# Designing a minibinder against ADP-ribosylation factor

The target is ADP-ribosylation factor.

Target sequence: MGNIFHRLFGNKEMRILMVGLDAAGKTSILYKLKLGEIVTTIPTIGFNVETVEYKSISFTVWDVGGQDKIRPLWRHYFQNTQGIIFVVDSNDRERIHEARDELTRMLGEDELRDAALLVFANKQDLPNAMTASELTDKMSLHSLRSRSWFIQATCAISGEGLYEGLDWLCSTLKTR

Starting binder sequence: GKEELIRRIAAVQREQREIAAELGINLQQQRPSRRRTEAQLERDLEFNQGLLRILRRMRREAAQ

The two are predicted to dock like this:
Amino acid sequence: MGNIFHRLFGNKEMRILMVGLDAAGKTSILYKLKLGEIVTTIPTIGFNVETVEYKSISFTVWDVGGQDKIRPLWRHYFQNTQGIIFVVDSNDRERIHEARDELTRMLGEDELRDAALLVFANKQDLPNAMTASELTDKMSLHSLRSRSWFIQATCAISGEGLYEGLDWLCSTLKTR
Amino acid sequence: GKEELIRRIAAVQREQREIAAELGINLQQQRPSRRRTEAQLERDLEFNQGLLRILRRMRREAAQ
């Protein structure tokens, strides 16, 4: 899988958030994209933020959901964000409403008003995974009128779909 | 220069860790790197100072 970001973004500086509920596969995506040698474990309590940098691109990664008292910290990380990757566990039907609610809250933030949204419908290798079409409905993505968004089915373990989603994000951010 | 910015970022991060521990927040931090430019380190310092102000406010509110 070479370094996809070098091929797609070149030397352009980009600030991207990668967020989603715990266990959605964010760490597996980072590993598959070969973005970093730095690995942080997700704690059992608290707020865990990773920043992975490659050349001119900065990824800031954390779990959404849970503790409302830490949301002021989240807003600090929203500053100067150009893209959001929201990672969804496509097989976790029990928490899809929680994921939708967290996404809706996040997209309501003024600091993220202009950020492009890429949704990774991850874990498509699992037999009962929701399709990207089903997730589009459950996450209410068609209601996003003024925001550039795209949903991409992915399997982080195999790398399937990652290049396609990131290609969309790269193309979208380049026109800015 | 760079060495002074790195020392200042580290000091700010140390206070962040102390407050985070008091609040039960596990705040993972990136050590400042000499590979970053001086301009990047200046922005890193400003970001970390803002984060520290938020943590200090949270600590004050929790004490009430």
């Amino acid at each position: 899988m070479g370094n996809i970001f070098h091929r797609l973004f070149g030397n352009k500086e980009m600030r991207i958030l990668m967020v989603g509920l715990d266990a959605a596969g964010k760490t597996s995506i980072l590993y598959k994209l070969k973005l970093g040698e730095i690995v942080t474990t997700i704690p059992t309590i608290g707020f865990n933020v990773e920043t992975v940098e490659y050349k001119s691109i900065s990824f800031t990664v954390w779990d959404v959901g849970g503790q409302d008292k830490i949301r002021p910290l989240w807003r600090h990380y929203f500053q100067n964000t150009q893209g959001i990757i929201f990672v969804v566990d496509s097989n976790d039907r029990e928490r899809i409403h929680e994921a939708r609610d967290e996404l809706t809250r996040m997209l309501g933030e003024d600091e993220l008003r202009d950020a492009a949204l890429l949704v990774f419908a991850n874990k498509q290798d699992l037999p009962n995974a929701m399709t990207a079409s089903e997730l589009t409905d459950k996450m209410s993505l068609h209601s996003l009128r003024s925001r550039s968004w795209f949903i991409q089915a992915t399997c982080a373990i195999s790398g399937e779909g990652l290049y396609e989603g990131l290609d969309w994000l790269c193309s979208t951010l380049k026109t800015r | 220069g760079k060495e002074e910015l790195i020392r200042r970022i580290a000091a700010v991060q140390r206070e962040q860790r102390e407050i985070a521990a008091e609040l039960g927040i596990n705040l993972q931090q990136q050590r400042p790197s000499r590979r970053r430019t001086e301009a990047q380190l200046e922005r890193d310092l400003e970001f970390n100072q803002g984060l520290l102000r938020i943590l200090r406010r949270m600590r004050r509110e929790a004490a009430q």

All structures and binding changes here are computed from models of the interface, not measured.

## The binder's second helix and strand

The first variant carries Leu55Ile, in the binder's second helix, where leucine rests against target Leu73. It is predicted to bind better than the starting design. Isoleucine keeps that contact, while binder Arg36 gains a salt bridge to target Glu13 and binder Gln30 loses its hydrogen bond to the backbone of target Thr51. The differently branched side chain may seat the helix more favorably. This variant becomes the parent sequence, on which further substitutions are made.

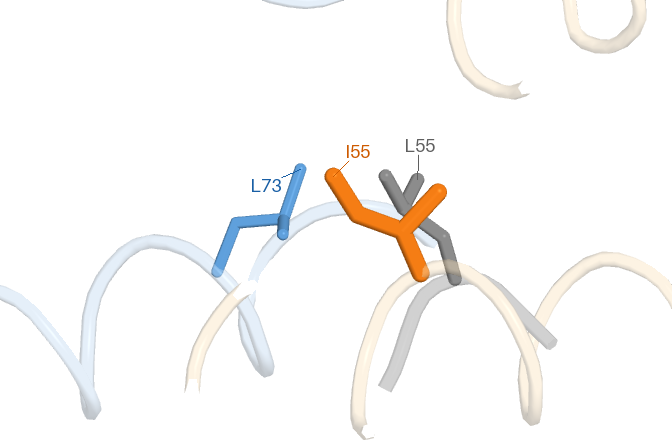
Leu55Ile beside target Leu73, with the old side chain gray, the new one orange and the target blue. Dashes in these pictures mark polar contacts in a single prediction; the text follows the consensus of the predictions, so the two can differ.

Gln28Ile and Gln30Ala come together. Binder Gln28, on the strand, only grazes the target, while Gln30, in the following loop, lies against target Glu53 and hydrogen-bonds to its backbone. Predicted affinity is lower. The binder shifts, Ile28 makes only glancing contact and Ala30 finds no steady partner. Alanine may be too short to anchor the loop, though either substitution could be responsible.

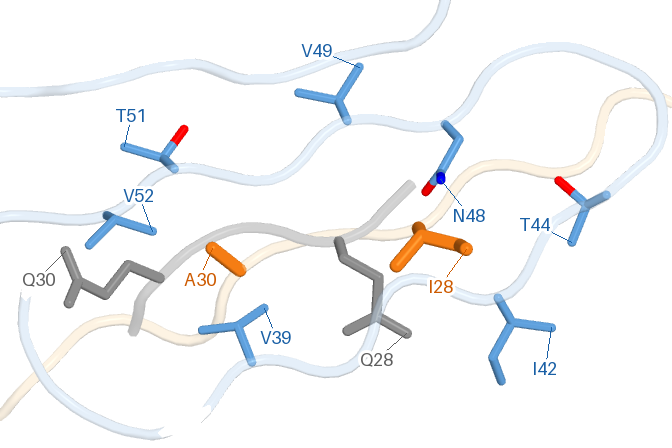
Gln28Ile and Gln30Ala, with target residues including Asn48, Val49, Thr51 and Val52.

In the helix, Gly50Ala alters a residue that skims target His76, and Met58Phe one that packs against target Ile70 and Leu73. The result is a large predicted loss. The binder can no longer be placed reliably, so its new contacts are unknown. Both substitutions add bulk, and either might crowd the helix away from the target.

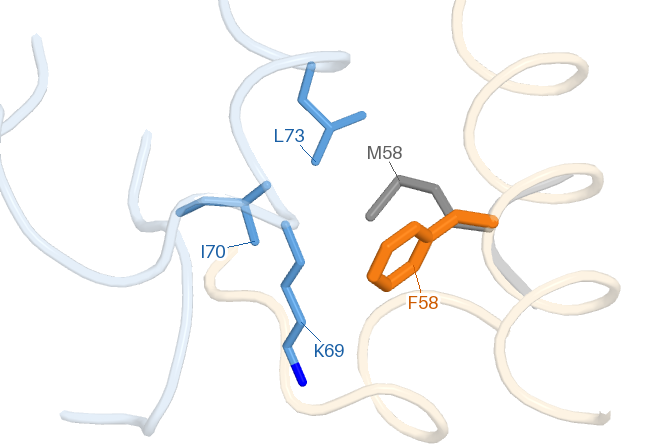
Met58Phe, overlaid on the parent's pose, near target Lys69, Ile70 and Leu73.

Gln30Glu changes the loop residue beside target Glu53, and the accompanying Arg43Val replaces a helix residue that forms a salt bridge with target Glu13. This variant underperforms heavily in silico, and no dependable binding mode emerges. Charge is a plausible reason, since the pair adds a negative group and removes a positive one next to acidic target residues.

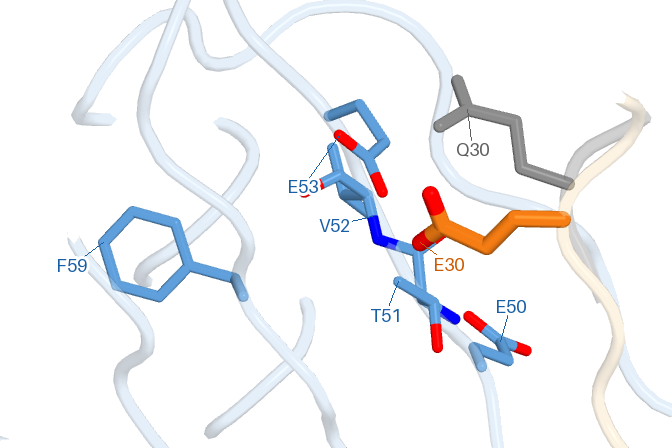
Gln30Glu, overlaid on the parent's pose, with target Glu50, Thr51, Val52 and Glu53.

Asn26Leu is paired with Phe47Asn. Binder Asn26, on the strand, touches target Thr44, and binder Phe47, in the helix, lays its ring against target His76 and Tyr77. The variant is predicted to bind far worse. In a shifted pose, Leu26 hardly reaches the target, and Asn47 hydrogen-bonds to target His76 without the former packing. Loss of the ring is a likely contributor, but the pair does not isolate it.

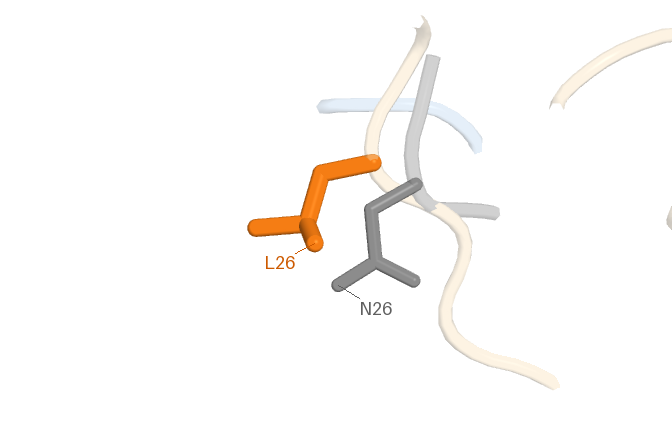
Asn26Leu, with the old binder superimposed on the new pose.

## Around target His76 and the binder's loops

Phe47Leu alone replaces that same binder ring at target His76 and Tyr77. Predicted affinity is much lower, and the model cannot settle on a placement. Because leucine is also hydrophobic, the site appears to need more than a nonpolar group, probably the broad, flat face of an aromatic side chain.

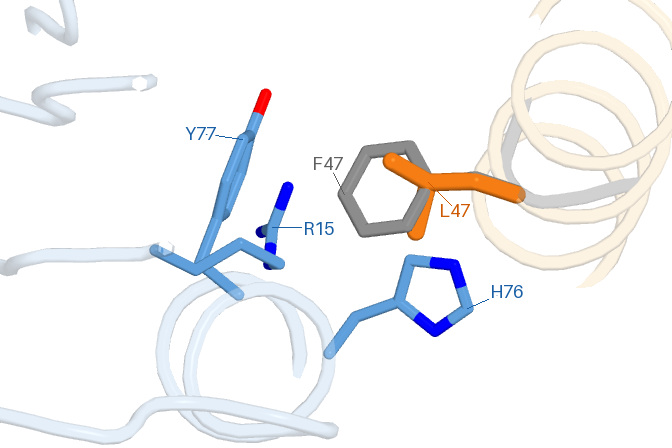
Binder Phe47Leu, overlaid on the parent's pose, with target Arg15, His76 and Tyr77.

Arg36His changes the binder loop residue that forms a salt bridge with target Glu13. Predicted binding is essentially unchanged, and the parent sequence is retained. His36 hydrogen-bonds to target Glu53 instead, suggesting that one polar contact can stand in for another here.

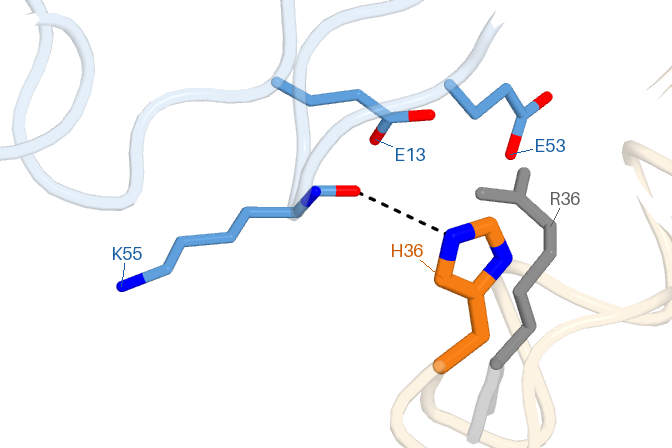
Arg36His among target Glu13, Glu53 and Lys55.

The next variant combines Gly24Asn, just before the strand, with Ile54Val in the helix. The glycine brushes target Thr44, Ile45 and Gly46, and the isoleucine sits against target Pro72 and His76. Together they give a predicted gain. Val54 adds contact with target Leu73, while Asn24 still touches only lightly. Binder Gln30 now reaches target Val52, and binder Phe47 reaches target Arg15. The smaller valine may let the helix settle closer, although the credit cannot be divided. Both substitutions enter the parent sequence.

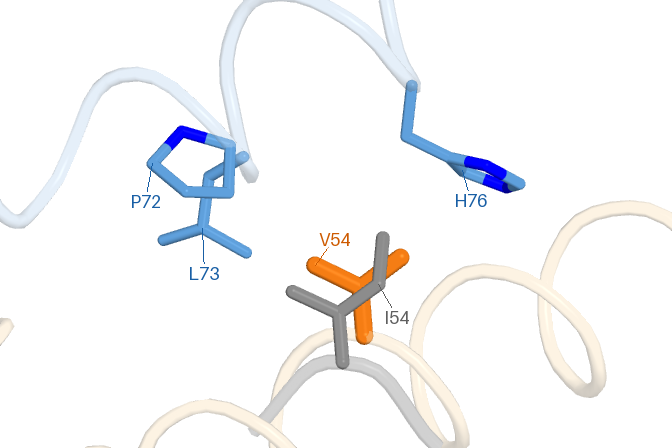
Ile54Val beside target Pro72, Leu73 and His76.

Leu51Val alters a helix residue that nestles among target Leu73, His76 and Tyr77, with its backbone hydrogen-bonded to that histidine. A large predicted loss follows, leaving no trustworthy model of the complex. Valine is shorter and less suited to helices, so it probably cannot fill the space that leucine occupies.

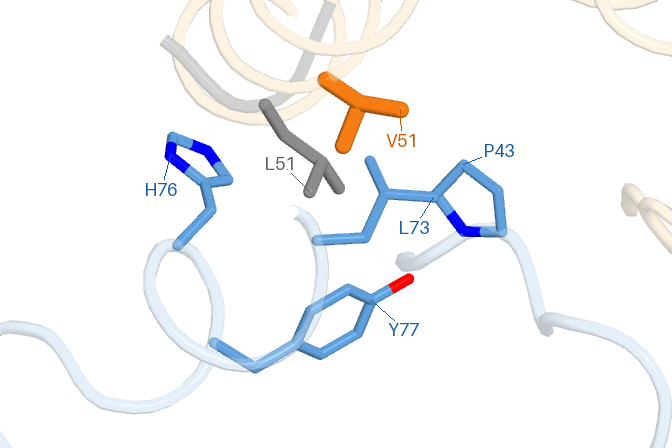
Leu51Val with target Pro43, Leu73, His76 and Tyr77.

Ile25Leu is combined with Gly50Ala. Binder Ile25 reaches from the strand to target Phe47, Ile70 and Leu73, while binder Gly50 lies just within reach of target His76. The variant is predicted to bind much worse, and its position on the target is uncertain. Gly50Ala has now appeared in two large predicted losses, which casts suspicion on it, but leucine may also fit poorly at position 25.

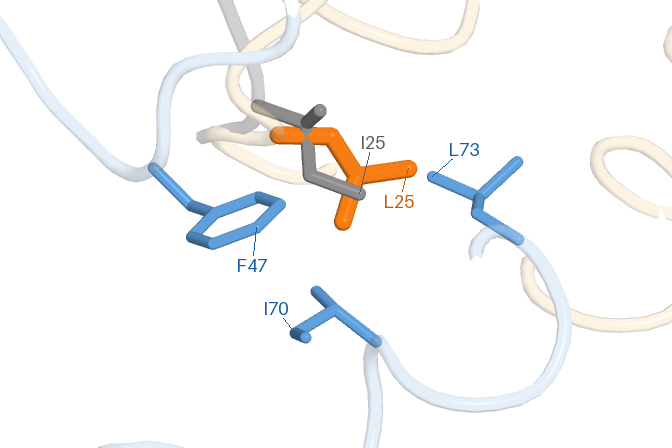
Ile25Leu, overlaid on the parent's pose, with target Phe47, Ile70 and Leu73.

## The paired strands and the helix face

Gln28His and Phe47Trp are made together. In the current parent sequence, Gln28 touches target Thr41 and Glu50 and pairs its backbone with target Val49 and Thr51. Binder Phe47 contacts target Arg15, His76 and Tyr77. The variant strongly outperforms the parent in silico.

His28 keeps the backbone pairing and adds a hydrogen bond to target Asn48. Trp47 keeps the aromatic packing and hydrogen-bonds to the backbone of target His76, which a phenylalanine side chain cannot do. Binder Asn24 and Asn26 also gain hydrogen bonds, to the backbones of target Phe47 and Ile45 respectively. Rings that both pack and hydrogen-bond seem to suit these sites, though their separate shares are unknown. Both are carried forward.

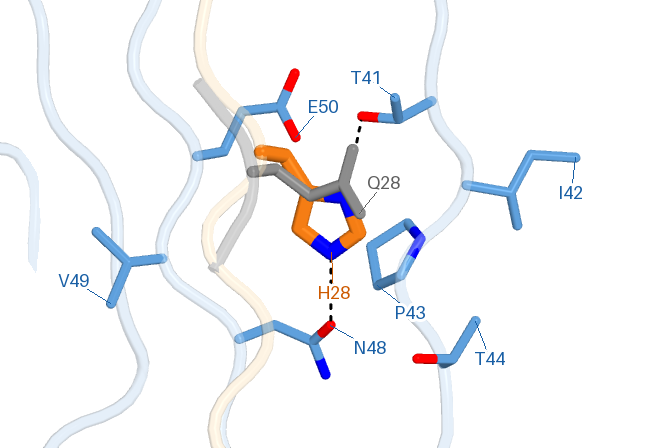
Gln28His with target residues including Thr41, Asn48, Val49 and Glu50.

His28Tyr replaces the histidine at target Asn48 and Glu50, while Val54Ile restores the original residue beside target Pro72 and His76. Predicted affinity is far lower. The binder moves, and Tyr28 rests on target Thr51 without the backbone pairing or the bond to target Asn48. Ile54 keeps the helix contacts and adds target Leu73. Since earlier parents accommodate isoleucine, the bulky tyrosine is the likelier cause.

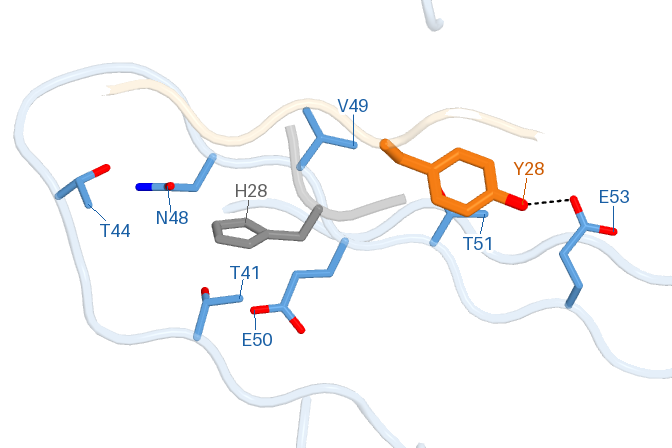
His28Tyr with target residues including Asn48, Val49, Glu50 and Thr51.

Val54Glu changes only the valine that touches target Pro72 and His76. It brings a large predicted loss. Glu54 lies against target Leu73 instead, binder Ile25 loses contact with that leucine, and binder Asn24 and Asn26 give up their recently gained hydrogen bonds. A carboxylate is probably costly on this largely nonpolar patch, and the disturbance seems to spread to the strand.

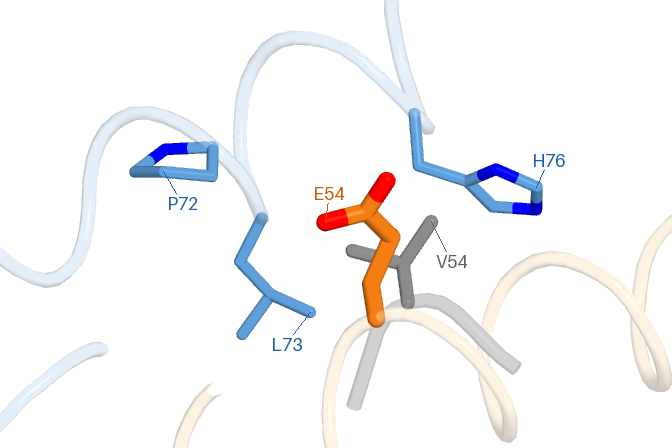
Val54Glu beside target Pro72, Leu73 and His76.

## Target Glu13 and the length of the helix

Arg36Leu and Arg43Ile replace the binder arginines that form salt bridges with target Glu13. The variant underperforms by a wide margin in silico and cannot be positioned with confidence. Neither new side chain can pair with a carboxylate, so this acidic region probably needs polar or positive partners.

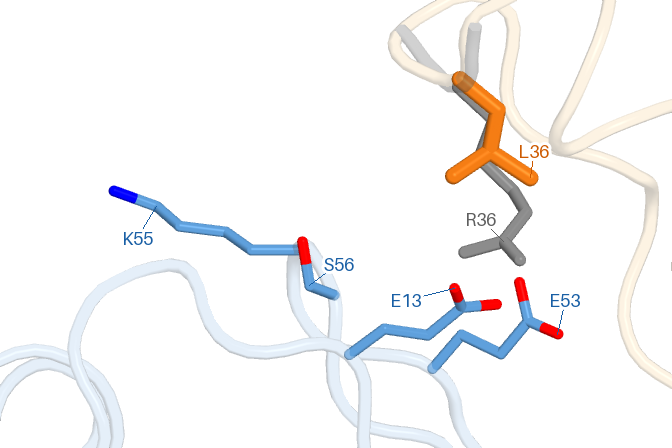
Arg36Leu, overlaid on the parent's pose, with target Glu13, Glu53, Lys55 and Ser56.

Arg36Lys comes with Gln40Ile. The arginine pairs with target Glu13, which the glutamine, in the helix, only brushes. This variant is predicted to bind far worse. Lys36 turns to form a salt bridge with target Glu53, Ile40 presses against target Glu13, and binder His28 loses its hydrogen bond to target Asn48. His36 makes a similar switch without predicted cost, so the fault may lie in placing a hydrophobic group against a charge, though neither substitution is tested alone.

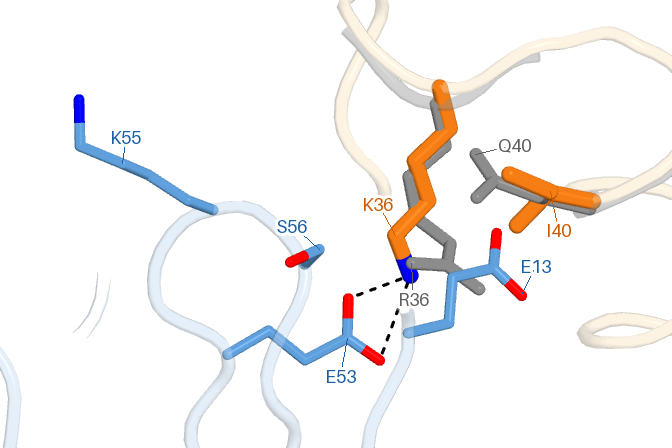
Arg36Lys and Gln40Ile with target Glu13, Glu53, Lys55 and Ser56.

Gly50Gln adds a side chain where the binder helix scarcely meets target His76. Predicted affinity is much lower. Gln50 does pack against that histidine, but the hydrogen bond from binder His28 to target Asn48 disappears. Together with the variants containing Ala50, this suggests that glycine permits a close approach that side chains obstruct.

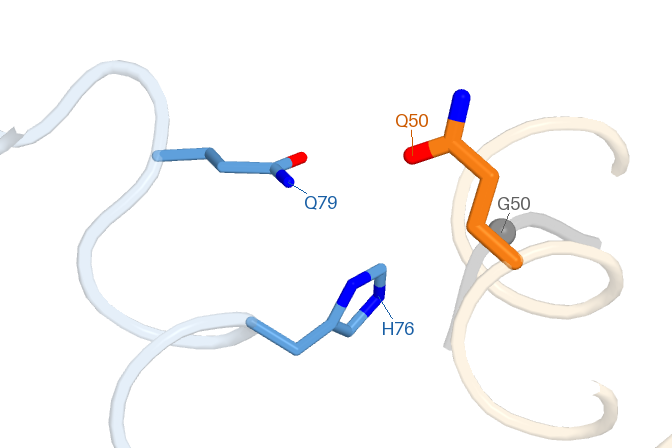
Gly50Gln near target His76 and Gln79.

## Side chains along the strand

Leu27Lys changes a strand residue that leans on target Val49. The predicted loss is large, and the model finds no convincing arrangement of the complex. The leucine probably shields the paired strands with a nonpolar contact, whereas lysine would bring a charge into that sheltered spot.

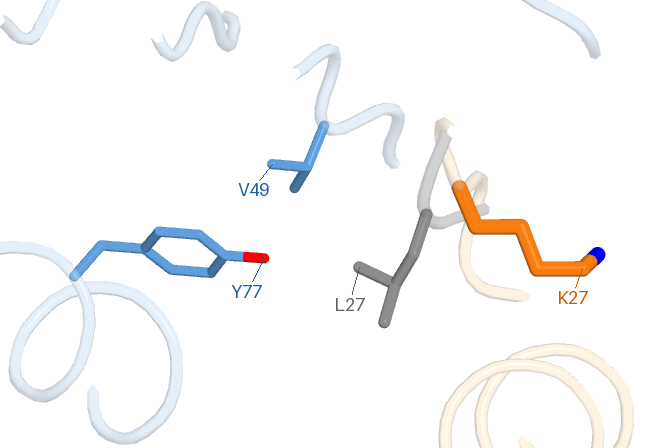
Leu27Lys, overlaid on the parent's pose, with target Val49 and Tyr77.

Asn26Glu and His28Arg alter binder residues that each hydrogen-bond to target Asn48, with Asn26 also bonding to the backbone of target Ile45. The variant underperforms in silico. Both positions keep their backbone pairing, and Arg28 finds a hydrogen bond to target Thr40, but the bonds to target Asn48 and Ile45 are gone. The longer side chains may overshoot these nearby partners, while the intact pairing may limit the damage.

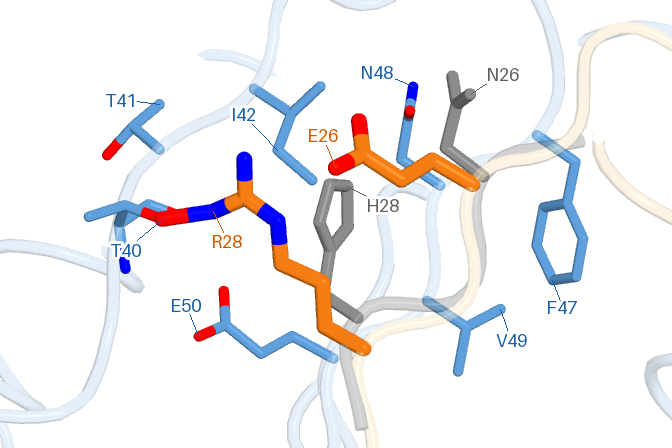
Asn26Glu and His28Arg with target residues including Thr40, Phe47, Asn48 and Glu50.

Asn26Phe replaces the same asparagine at target Ile45 and Asn48, and Ile55Glu replaces the helix residue on target Leu73. The pair is predicted to bind much worse. Phe26 meets target Pro43 but lacks the asparagine's side-chain hydrogen bonds and its backbone pairing with target Val49. Glu55 still touches target Leu73. Either a frayed strand or a charge against leucine could explain the result.

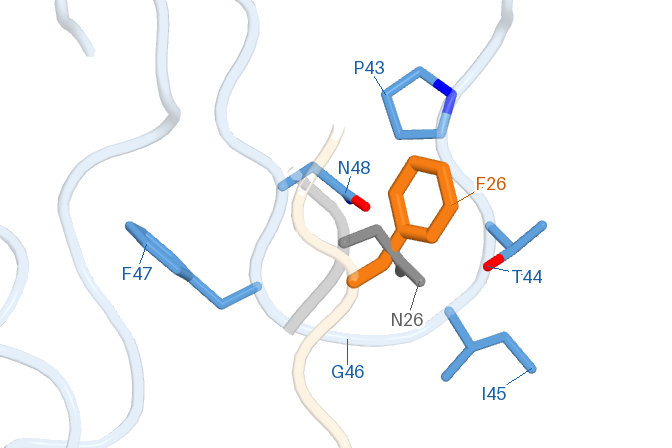
Asn26Phe with target residues including Pro43, Ile45, Phe47 and Asn48.

## The whole interface

The best design is the variant that introduces Gln28His and Phe47Trp, on top of Leu55Ile, Gly24Asn and Ile54Val. It is predicted to bind far better than the starting design, and its interface is modelled with confidence.

Final sequence: GKEELIRRIAAVQREQREIAAELNINLHQQRPSRRRTEAQLERDLEWNQGLLRVIRRMRREAAQ

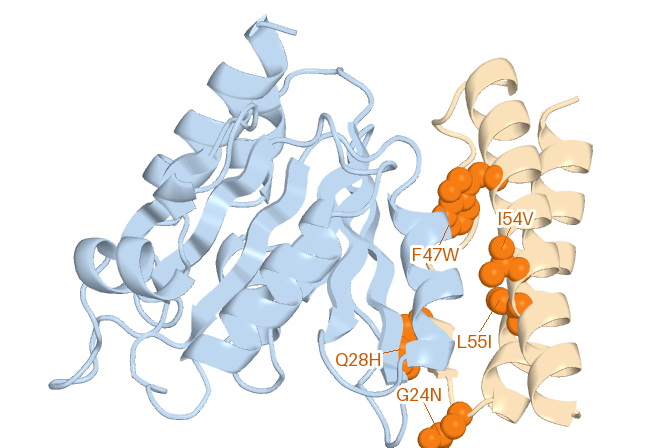
The final complex, with the target pale blue, the binder pale orange and the side chains that differ from the start as orange spheres.

The predictions favor a binder strand whose backbone pairs with target Phe47, Val49 and Thr51. Its side chains alternate in character. Binder Ile25 and Leu27 supply nonpolar packing, while the compact, polar Asn26 and His28 hydrogen-bond to target Asn48.

They also favor a helix that covers target Pro72, Leu73, His76 and Tyr77. On the binder, this means an aromatic ring at position 47 (tryptophan in the best design), glycine at 50, leucine at 51, and moderately sized hydrophobic residues at 54, 55 and 58. Near target Glu13 and Glu53, polar or positive partners are preferred, as supplied by binder Gln30, Arg36 and Arg43.

The clearest things to avoid come from single substitutions: lysine at binder position 27, glutamate at 54, loss of the ring at 47, a shorter residue at 51 and added bulk at 50. Paired substitutions argue, less directly, against larger residues at 26 and 28 and against hydrophobic groups facing target Glu13.